# Reading a nanobody interface, substitution by substitution

The starting design is a 125-residue nanobody modeled against a PqqD family protein from the Bacteroidota/Chlorobiota group, with all three CDR loops touching the target.

Target sequence: MMMRQFEVPGYAAVSDTGFVFLGNTGETFNMNELAKEIYEQFKLHKNTDDIFNYVLENYEVDRQTFERDFDDFINRLLSFGLVKEL

Starting nanobody: QVQLVESGGGSVQAGGSLRLSCAASGQTFRIRDMGWFRQAPGKEREGVAALSGFAFFIYYADSVKGRFTVSLDNAKNTVYLQMNSLKPEDTALYYCAASLDPTWDLLRASSYDYWGQGTQVTVSA

Predicted starting complex, target first:
Amino acid sequence: MMMRQFEVPGYAAVSDTGFVFLGNTGETFNMNELAKEIYEQFKLHKNTDDIFNYVLENYEVDRQTFERDFDDFINRLLSFGLVKEL
Amino acid sequence: QVQLVESGGGSVQAGGSLRLSCAASGQTFRIRDMGWFRQAPGKEREGVAALSGFAFFIYYADSVKGRFTVSLDNAKNTVYLQMNSLKPEDTALYYCAASLDPTWDLLRASSYDYWGQGTQVTVSA
Repeated sequence: MMMRQFEVPGYAAVSDTGFVFLGNTGETFNMNELAKEIYEQFKLHKNTDDIFNYVLENYEVDRQTFERDFDDFINRLLSFGLVKEL
Repeated sequence: QVQLVESGGGSVQAGGSLRLSCAASGQTFRIRDMGWFRQAPGKEREGVAALSGFAFFIYYADSVKGRFTVSLDNAKNTVYLQMNSLKPEDTALYYCAASLDPTWDLLRASSYDYWGQGTQVTVSA
């Protein structure tokens, strides 16, 4: 997996329940608990390898399916403006 | 080849609740998005709720926000739709759908490749 780093824009507001609001556009998003946890690690400037390994160590997921879905998640975050790649 | 089978439909009074299930089988590893759609007589099919892989993103039509909850059981390849505070206008045939490609509009029916047979929900006043 490629080592990539992302940041969360300052205008993104995240609730305890996974609701995310973009203050610059007014757009809203719903994330599940795992997605929220991953999103918060981007706020801590963790790279994708560290996040990927964290999930594999702490959750019972199929590696190949998760790798694909994690990549899809990142691409959607980028497209929605929820993260910026550093 | 993916097969989708809905269940859990039925008749309830307004204010009641129902829980729909959609079991996926076949090449389920190819599924990227799943969604619930509904079609009332004389109306166009409309998106109700949808989720991306691992349910990372979850979407709802404005008409059902706060009343319906979609969820995923990856281990069972099953998607659920919990429908609370049901209204007569929720009466429709409810379909489960699966997409093999990620989409930006998870509530657009044309983005979905596989469909179930539907399960009827009827809400009486």

Residues are numbered sequentially along each chain, not by an antibody scheme. All structures here are computed, so every effect on binding is a prediction rather than a measurement.

In CDR2, the nanobody's F54, F56 and F57 rest on a largely hydrophobic surface formed by the target's helices and a strand, while the loop's backbone hydrogen-bonds to target N30 and N32. In CDR1, R32 and D33 form salt bridges with target D72 and R76. In CDR3, W104 lies against target R76, S79 and F80. Each mutant is built on, and compared with, the best design so far, called the working design.

## 1. L106N

Could L106N weaken the interaction with the target? Yes, it likely weakens it. The CDR3 leucine only grazes target R76, yet with asparagine the complex cannot be modeled confidently. So light a contact does not explain the loss; perhaps the nonpolar side chain supports the loop's own shape. L106 stays.

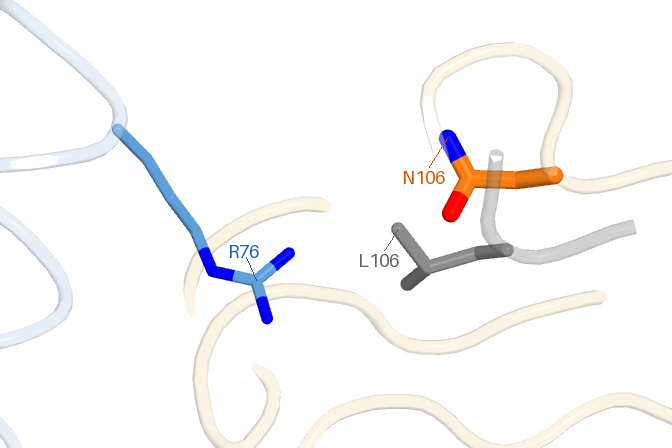
L106N near target R76, with the old side chain in gray, the new one in orange and target residues in blue. These views use one predicted model apiece and draw its polar contacts as dashes; the text follows the consensus of the predictions, so the two can differ.

## 2. I58R

Is it true that I58R would leave binding unaffected? No, predicted binding drops sharply. In CDR2, I58 makes a backbone-to-backbone hydrogen bond with N30 on the target's strand, and the mutant has no reliable pose. Arginine has the same backbone groups, but isoleucine's branched side chain favors an extended conformation, which may help the pairing. I58 is retained.

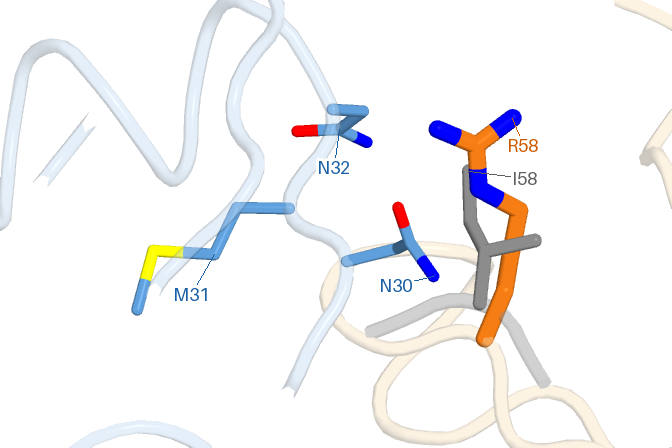
I58R beside target N30, M31 and N32.

## 3. W104L

Is the W104L mutant a weaker or stronger partner for the target? Stronger, the prediction suggests. Leucine at this CDR3 position touches the same helical residues as tryptophan: target R76, S79 and F80. A smaller nonpolar side chain may settle there more easily than a broad, rigid ring. W104L enters the working design.

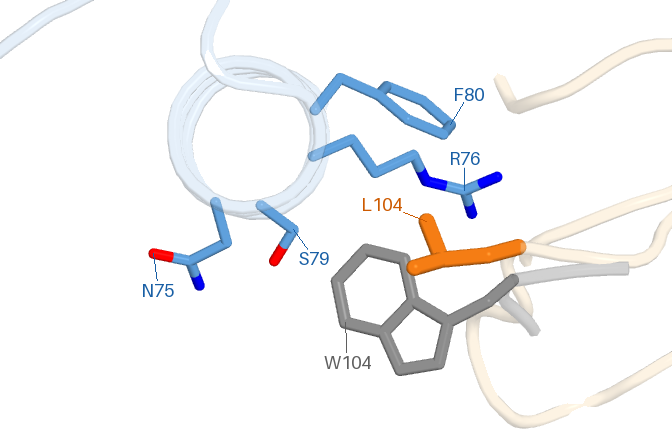
W104L with target N75, R76, S79 and F80.

## 4. R30W/T103S

Should you prioritize R30W/T103S when choosing which binders to make? Yes, binding is predicted to rise. In CDR1, R30 has no lasting contact with the target, and tryptophan merely brushes target R68. In CDR3, serine preserves threonine's backbone hydrogen bond to target R76. Removing a positive charge near R68 might help, but neither substitution can be credited alone. Both are carried forward.

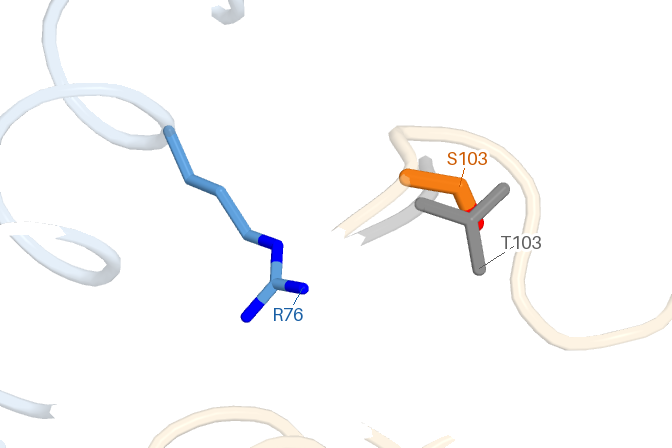
The T103S substitution beside target R76.

## 5. I58R

Does binding survive I58R intact in the updated working design? No, it is predicted to weaken greatly. Isoleucine still pairs its backbone with target N30, and arginine again leaves the binding position uncertain. The changes in CDR1 and CDR3 apparently do not compensate for a long, charged side chain here. I58 remains.

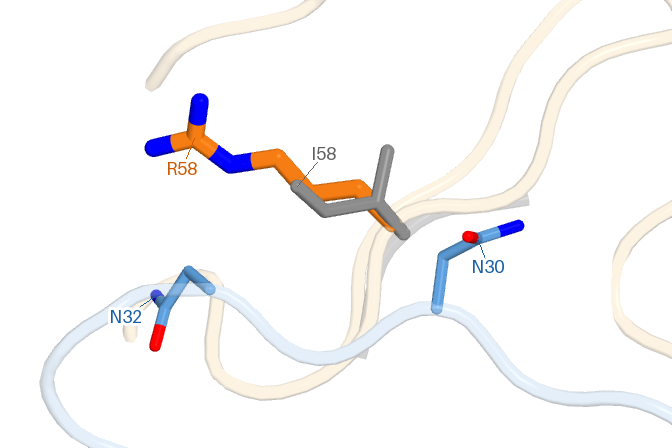
I58R with target N30 and N32.

## 6. F56L

What does F56L do to binding? It weakens modeled binding severely. The CDR2 phenylalanine nestles among target L34, A35, I38, F66, D69 and F73, and its backbone bonds to that of target N32. Leucine keeps only L34, A35 and F73 and loses the hydrogen bond. Although the nanobody's F57 picks up target L77, leucine seems too small to fill this pocket. F56 stays.

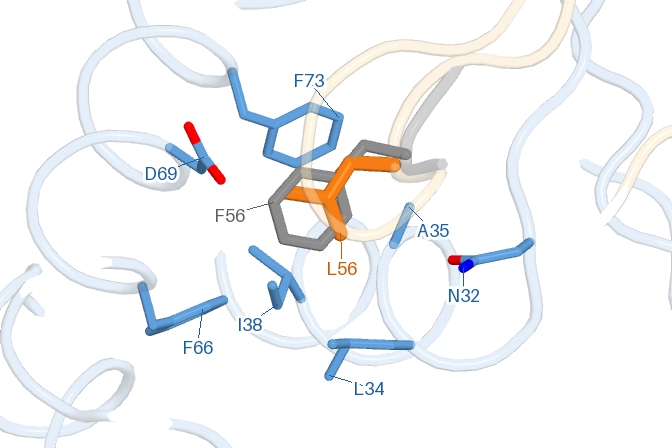
F56L among target N32, L34, A35, I38, F66, D69 and F73.

## 7. F29L/S52G

Could F29L/S52G weaken the interaction? Yes, a large loss is expected. The nanobody's F29, in CDR1, leans on target Q64 and hydrogen-bonds through its backbone to target R68; leucine only skims R68. In CDR2, position 52 touches target R76 faintly as either serine or glycine, but nearby F54 loses target V61 and T65 and its bond to N32. The missing ring, a looser CDR2 or both could be responsible. Neither substitution is kept.

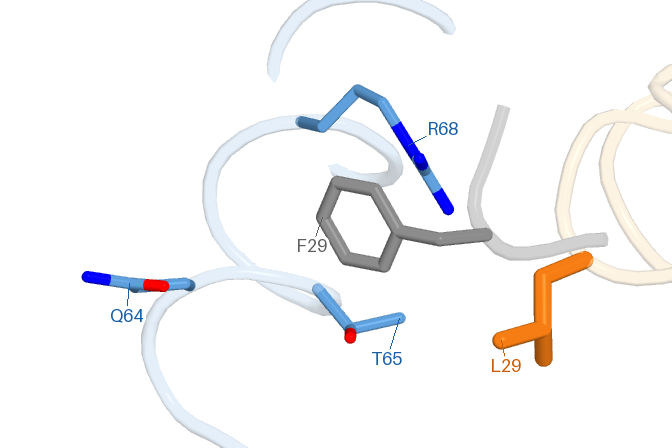
The F29L substitution near target Q64, T65 and R68.

## 8. L104P

Is it true that L104P would leave binding unaffected? No, computed binding drops. Leucine covers target R76, S79 and F80, whereas proline holds no consistent contact. The neighboring S103 also loses its backbone hydrogen bond to target R76. Proline's ring has little reach and restricts the backbone, which plausibly draws this part of CDR3 away. L104 is retained.

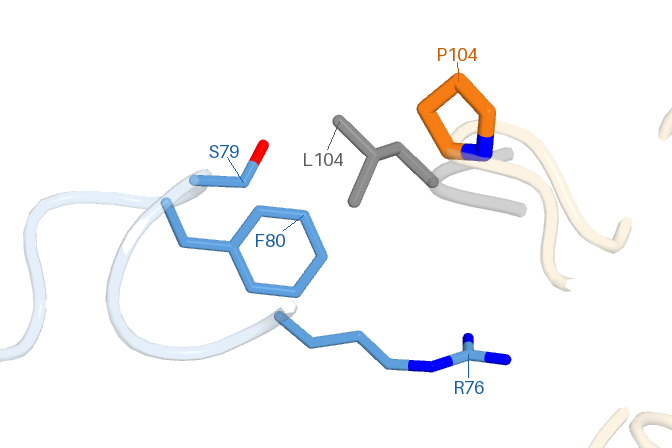
L104P with target R76, S79 and F80.

## 9. F56Y/S103A

Is the F56Y/S103A mutant a weaker or stronger partner? Much weaker, it appears from the modeling. No dependable pose emerges to compare with F56 in its pocket and S103 bonded to target R76. Tyrosine would bring a hydroxyl into mostly nonpolar surroundings, while alanine removes one from CDR3. The tyrosine is a reasonable suspect, since S103 bonds through its backbone, but the effects are not separated. Both are set aside.

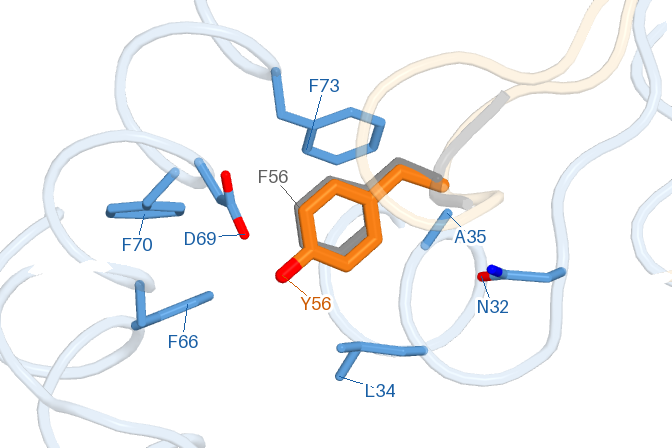
The F56Y substitution among target N32, L34, A35, F66, D69, F70 and F73.

## 10. R32W

Should you prioritize R32W? No, predicted binding falls steeply. The CDR1 arginine forms a salt bridge with target D72 and lies against target R68, despite their shared positive charge. With tryptophan, the nanobody cannot be placed with confidence. Losing the salt bridge and adding a bulky ring probably cost more than relieving the repulsion gains. R32 stays.

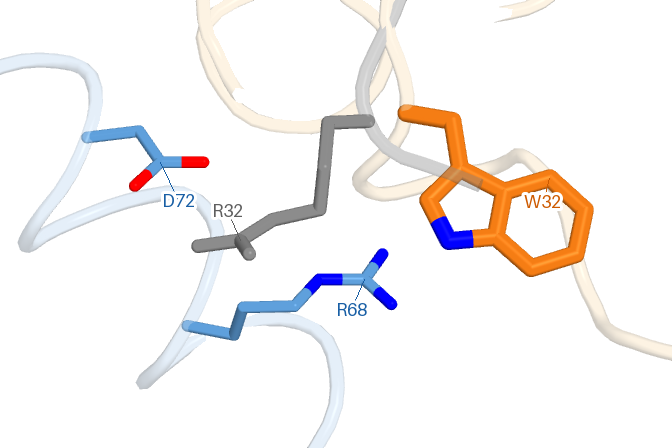
R32W, laid onto the earlier design's pose, beside target R68 and D72.

## 11. A55H

Does binding survive A55H intact? No, it is expected to weaken markedly. A55 sits between two CDR2 phenylalanines and hydrogen-bonds through its backbone to target N32. The histidine mutant yields no trustworthy pose. Where the loop approaches the target this closely, there may be room for a methyl group but not a ring. A55 remains.

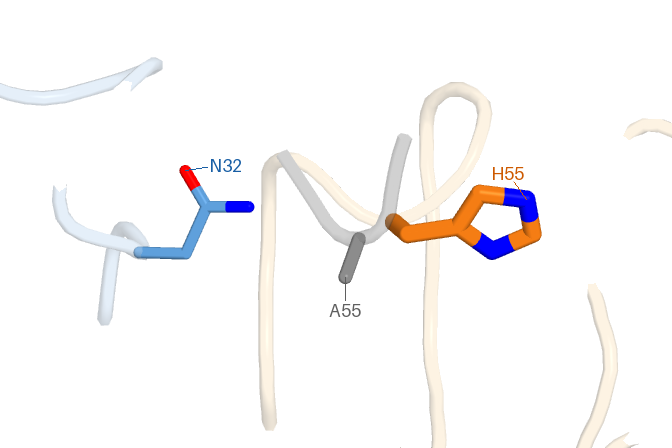
A55H next to target N32.

## 12. F56W

What does F56W do to binding? It greatly weakens predicted binding. Tryptophan retains the backbone bond with target N32 and most pocket contacts, and adds a hydrogen bond to the backbone of target D69. However, it loses target F66, the nanobody shifts, and CDR1 residues F29 and R32 lose their hold on target R68. The larger ring seems to fit only by disturbing the wider interface. F56 is kept.

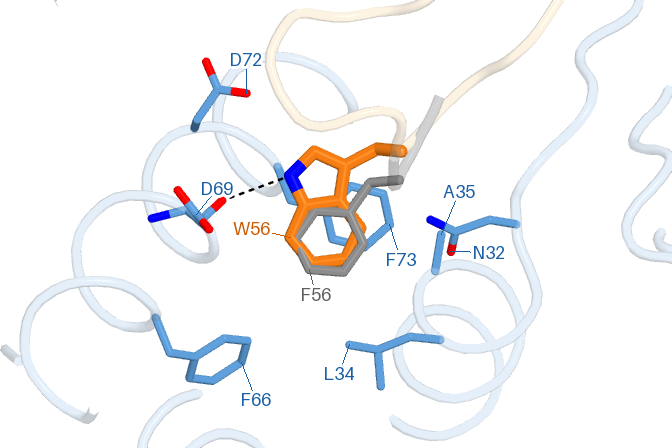
F56W among target N32, L34, A35, F66, D69, D72 and F73.

## 13. L104I/L106H

Could L104I/L106H weaken the interaction? Yes, and by a wide margin in the prediction. Isoleucine at 104 keeps target F80 but gives up R76 and S79. Histidine at 106 turns a glancing contact with target R76 into a hydrogen bond, and the nanobody's F57 gains target L77. These additions evidently fall short. Either isoleucine's branching next to the backbone or the loss of the nonpolar L106 could be at fault. Both leucines stay.

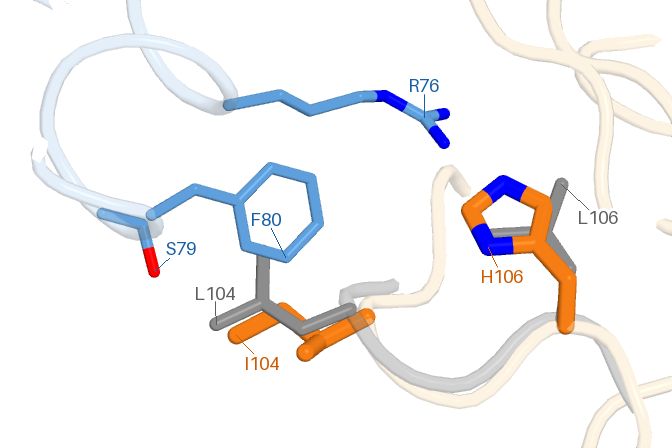
L104I/L106H with target R76, S79 and F80.

## 14. F56V

Is it true that F56V would leave binding unaffected? No, modeled binding drops heavily. With valine, no clear pose is found. It is shorter even than leucine and would presumably leave much of the pocket around target I38, F66 and F73 empty. Together with the larger tryptophan, these results suggest a site closely matched to phenylalanine, which is retained.

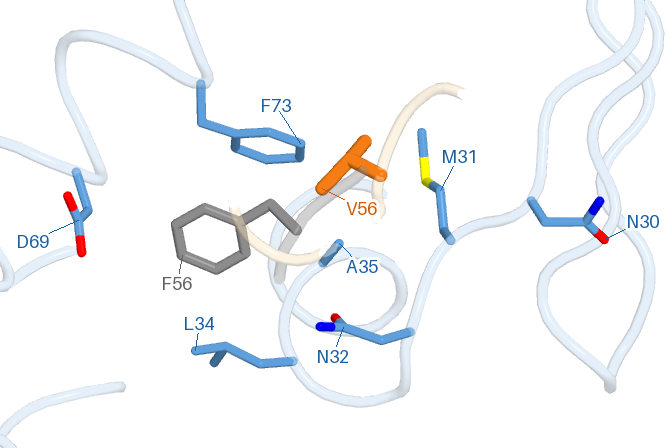
F56V among target N30, M31, N32, L34, A35, D69 and F73.

## 15. F57G

Is the F57G mutant a weaker or stronger partner? Far weaker, by prediction. This CDR2 ring spans the target's strand residues F29 and M31, its helical F73, R76 and F80, and its loop residue L82. The glycine mutant has no convincing pose. Removing the side chain likely uncovers a broad hydrophobic patch and may also loosen the loop. F57 stays.

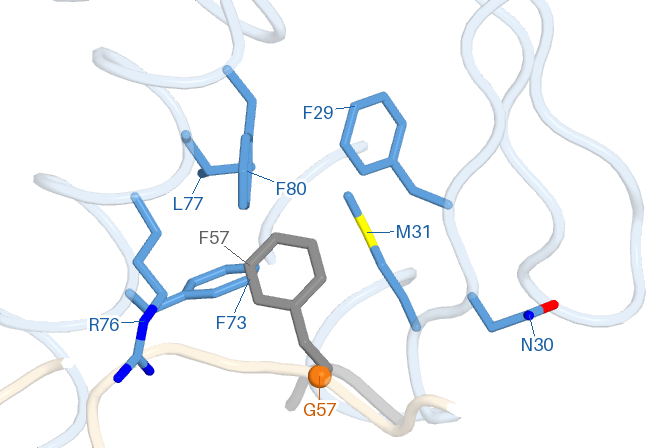
F57G, laid onto the earlier design's pose, with target F29, N30, M31, F73, R76, L77 and F80.

## 16. F54Y

Should you prioritize F54Y? There is no particular reason to, as predicted binding is about the same. The CDR2 phenylalanine contacts target V61, T65, F66 and D69, with backbone hydrogen bonds to N32 and D69. Tyrosine keeps only V61 and the bond to N32. The contacts do not explain why this costs so little, though the site may be fairly forgiving. The working design is unchanged.

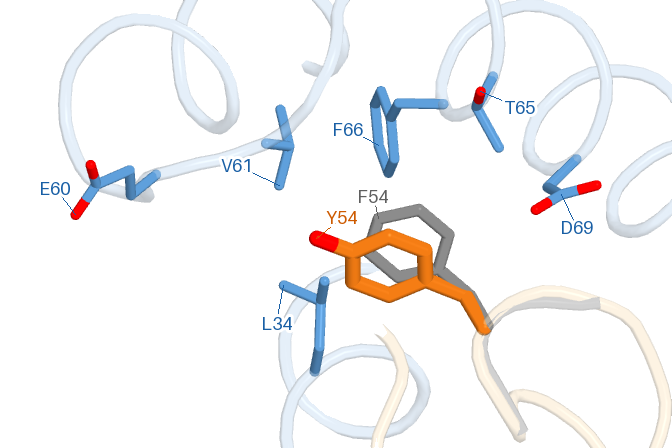
F54Y near target L34, E60, V61, T65, F66 and D69.

## 17. F54M

Does binding survive F54M intact? Yes, and it is predicted to improve. Methionine preserves phenylalanine's contacts with target V61, T65, F66 and D69, along with both backbone hydrogen bonds. An aromatic ring thus appears unnecessary here, and a flexible nonpolar chain may follow the surface between the target's loop and helix more closely. F54M joins the working design.

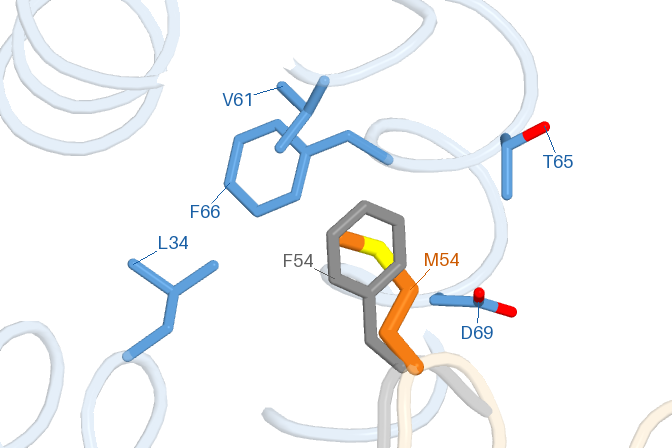
F54M near target L34, V61, T65, F66 and D69.

## 18. G53A

What does G53A do to binding? It weakens computed binding substantially. The CDR2 glycine just reaches target D69, and alanine also grazes D72. The nanobody's S52 gains contact with target R76, but its M54 loses target V61 and T65, and its F29 loses target Q64. The added methyl may crowd the helix or disfavor a backbone shape that glycine allows. G53 remains.

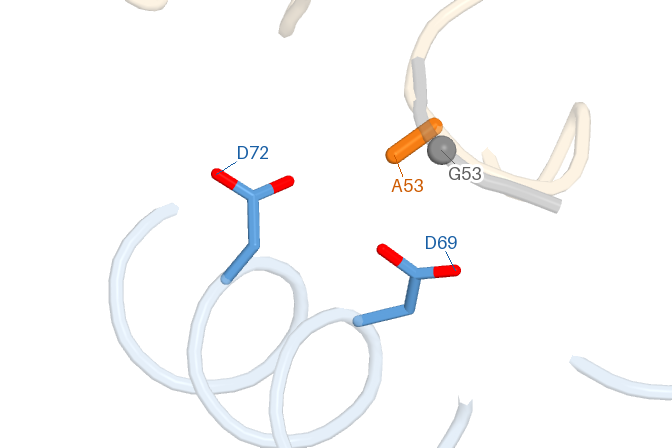
G53A beside target D69 and D72.

## The resulting design

The best design overall carries R30W/F54M/T103S/W104L. It is predicted to bind far better than the starting nanobody, and its interface is modeled with confidence.

Final nanobody: QVQLVESGGGSVQAGGSLRLSCAASGQTFWIRDMGWFRQAPGKEREGVAALSGMAFFIYYADSVKGRFTVSLDNAKNTVYLQMNSLKPEDTALYYCAASLDPSLDLLRASSYDYWGQGTQVTVSA

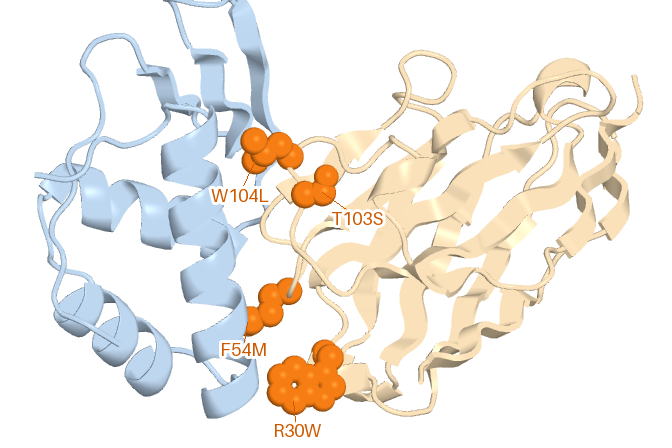
The whole final complex, with the target in pale blue, the nanobody in pale orange and side chains that differ from the start as orange spheres.

## What this target wants

The predictions favor an interface centered on CDR2. Phenylalanine at nanobody position 56 fills the pocket around target L34, A35, I38, F66 and F73, while F57 covers the adjoining hydrophobic patch. Flexible, nonpolar methionine is preferred at 54. Small residues at 53 and 55, with isoleucine at 58, appear to support the loop's backbone bonds to target N30, N32 and D69.

On either side, the models favor R32 in CDR1 paired with target D72, and leucine at 104 in CDR3 against target R76, S79 and F80. The nanobody's D33 bridges to target R76 and its F29 rests on Q64 and R68, though neither is tested alone. W30 and S103 are supported only as a pair.

The predictions argue against resizing F56, stripping F57, enlarging G53 or A55, and placing arginine at 58, tryptophan at 32, proline at 104 or asparagine at 106. They also caution against valuing a new hydrogen bond when it comes at the expense of the surrounding fit.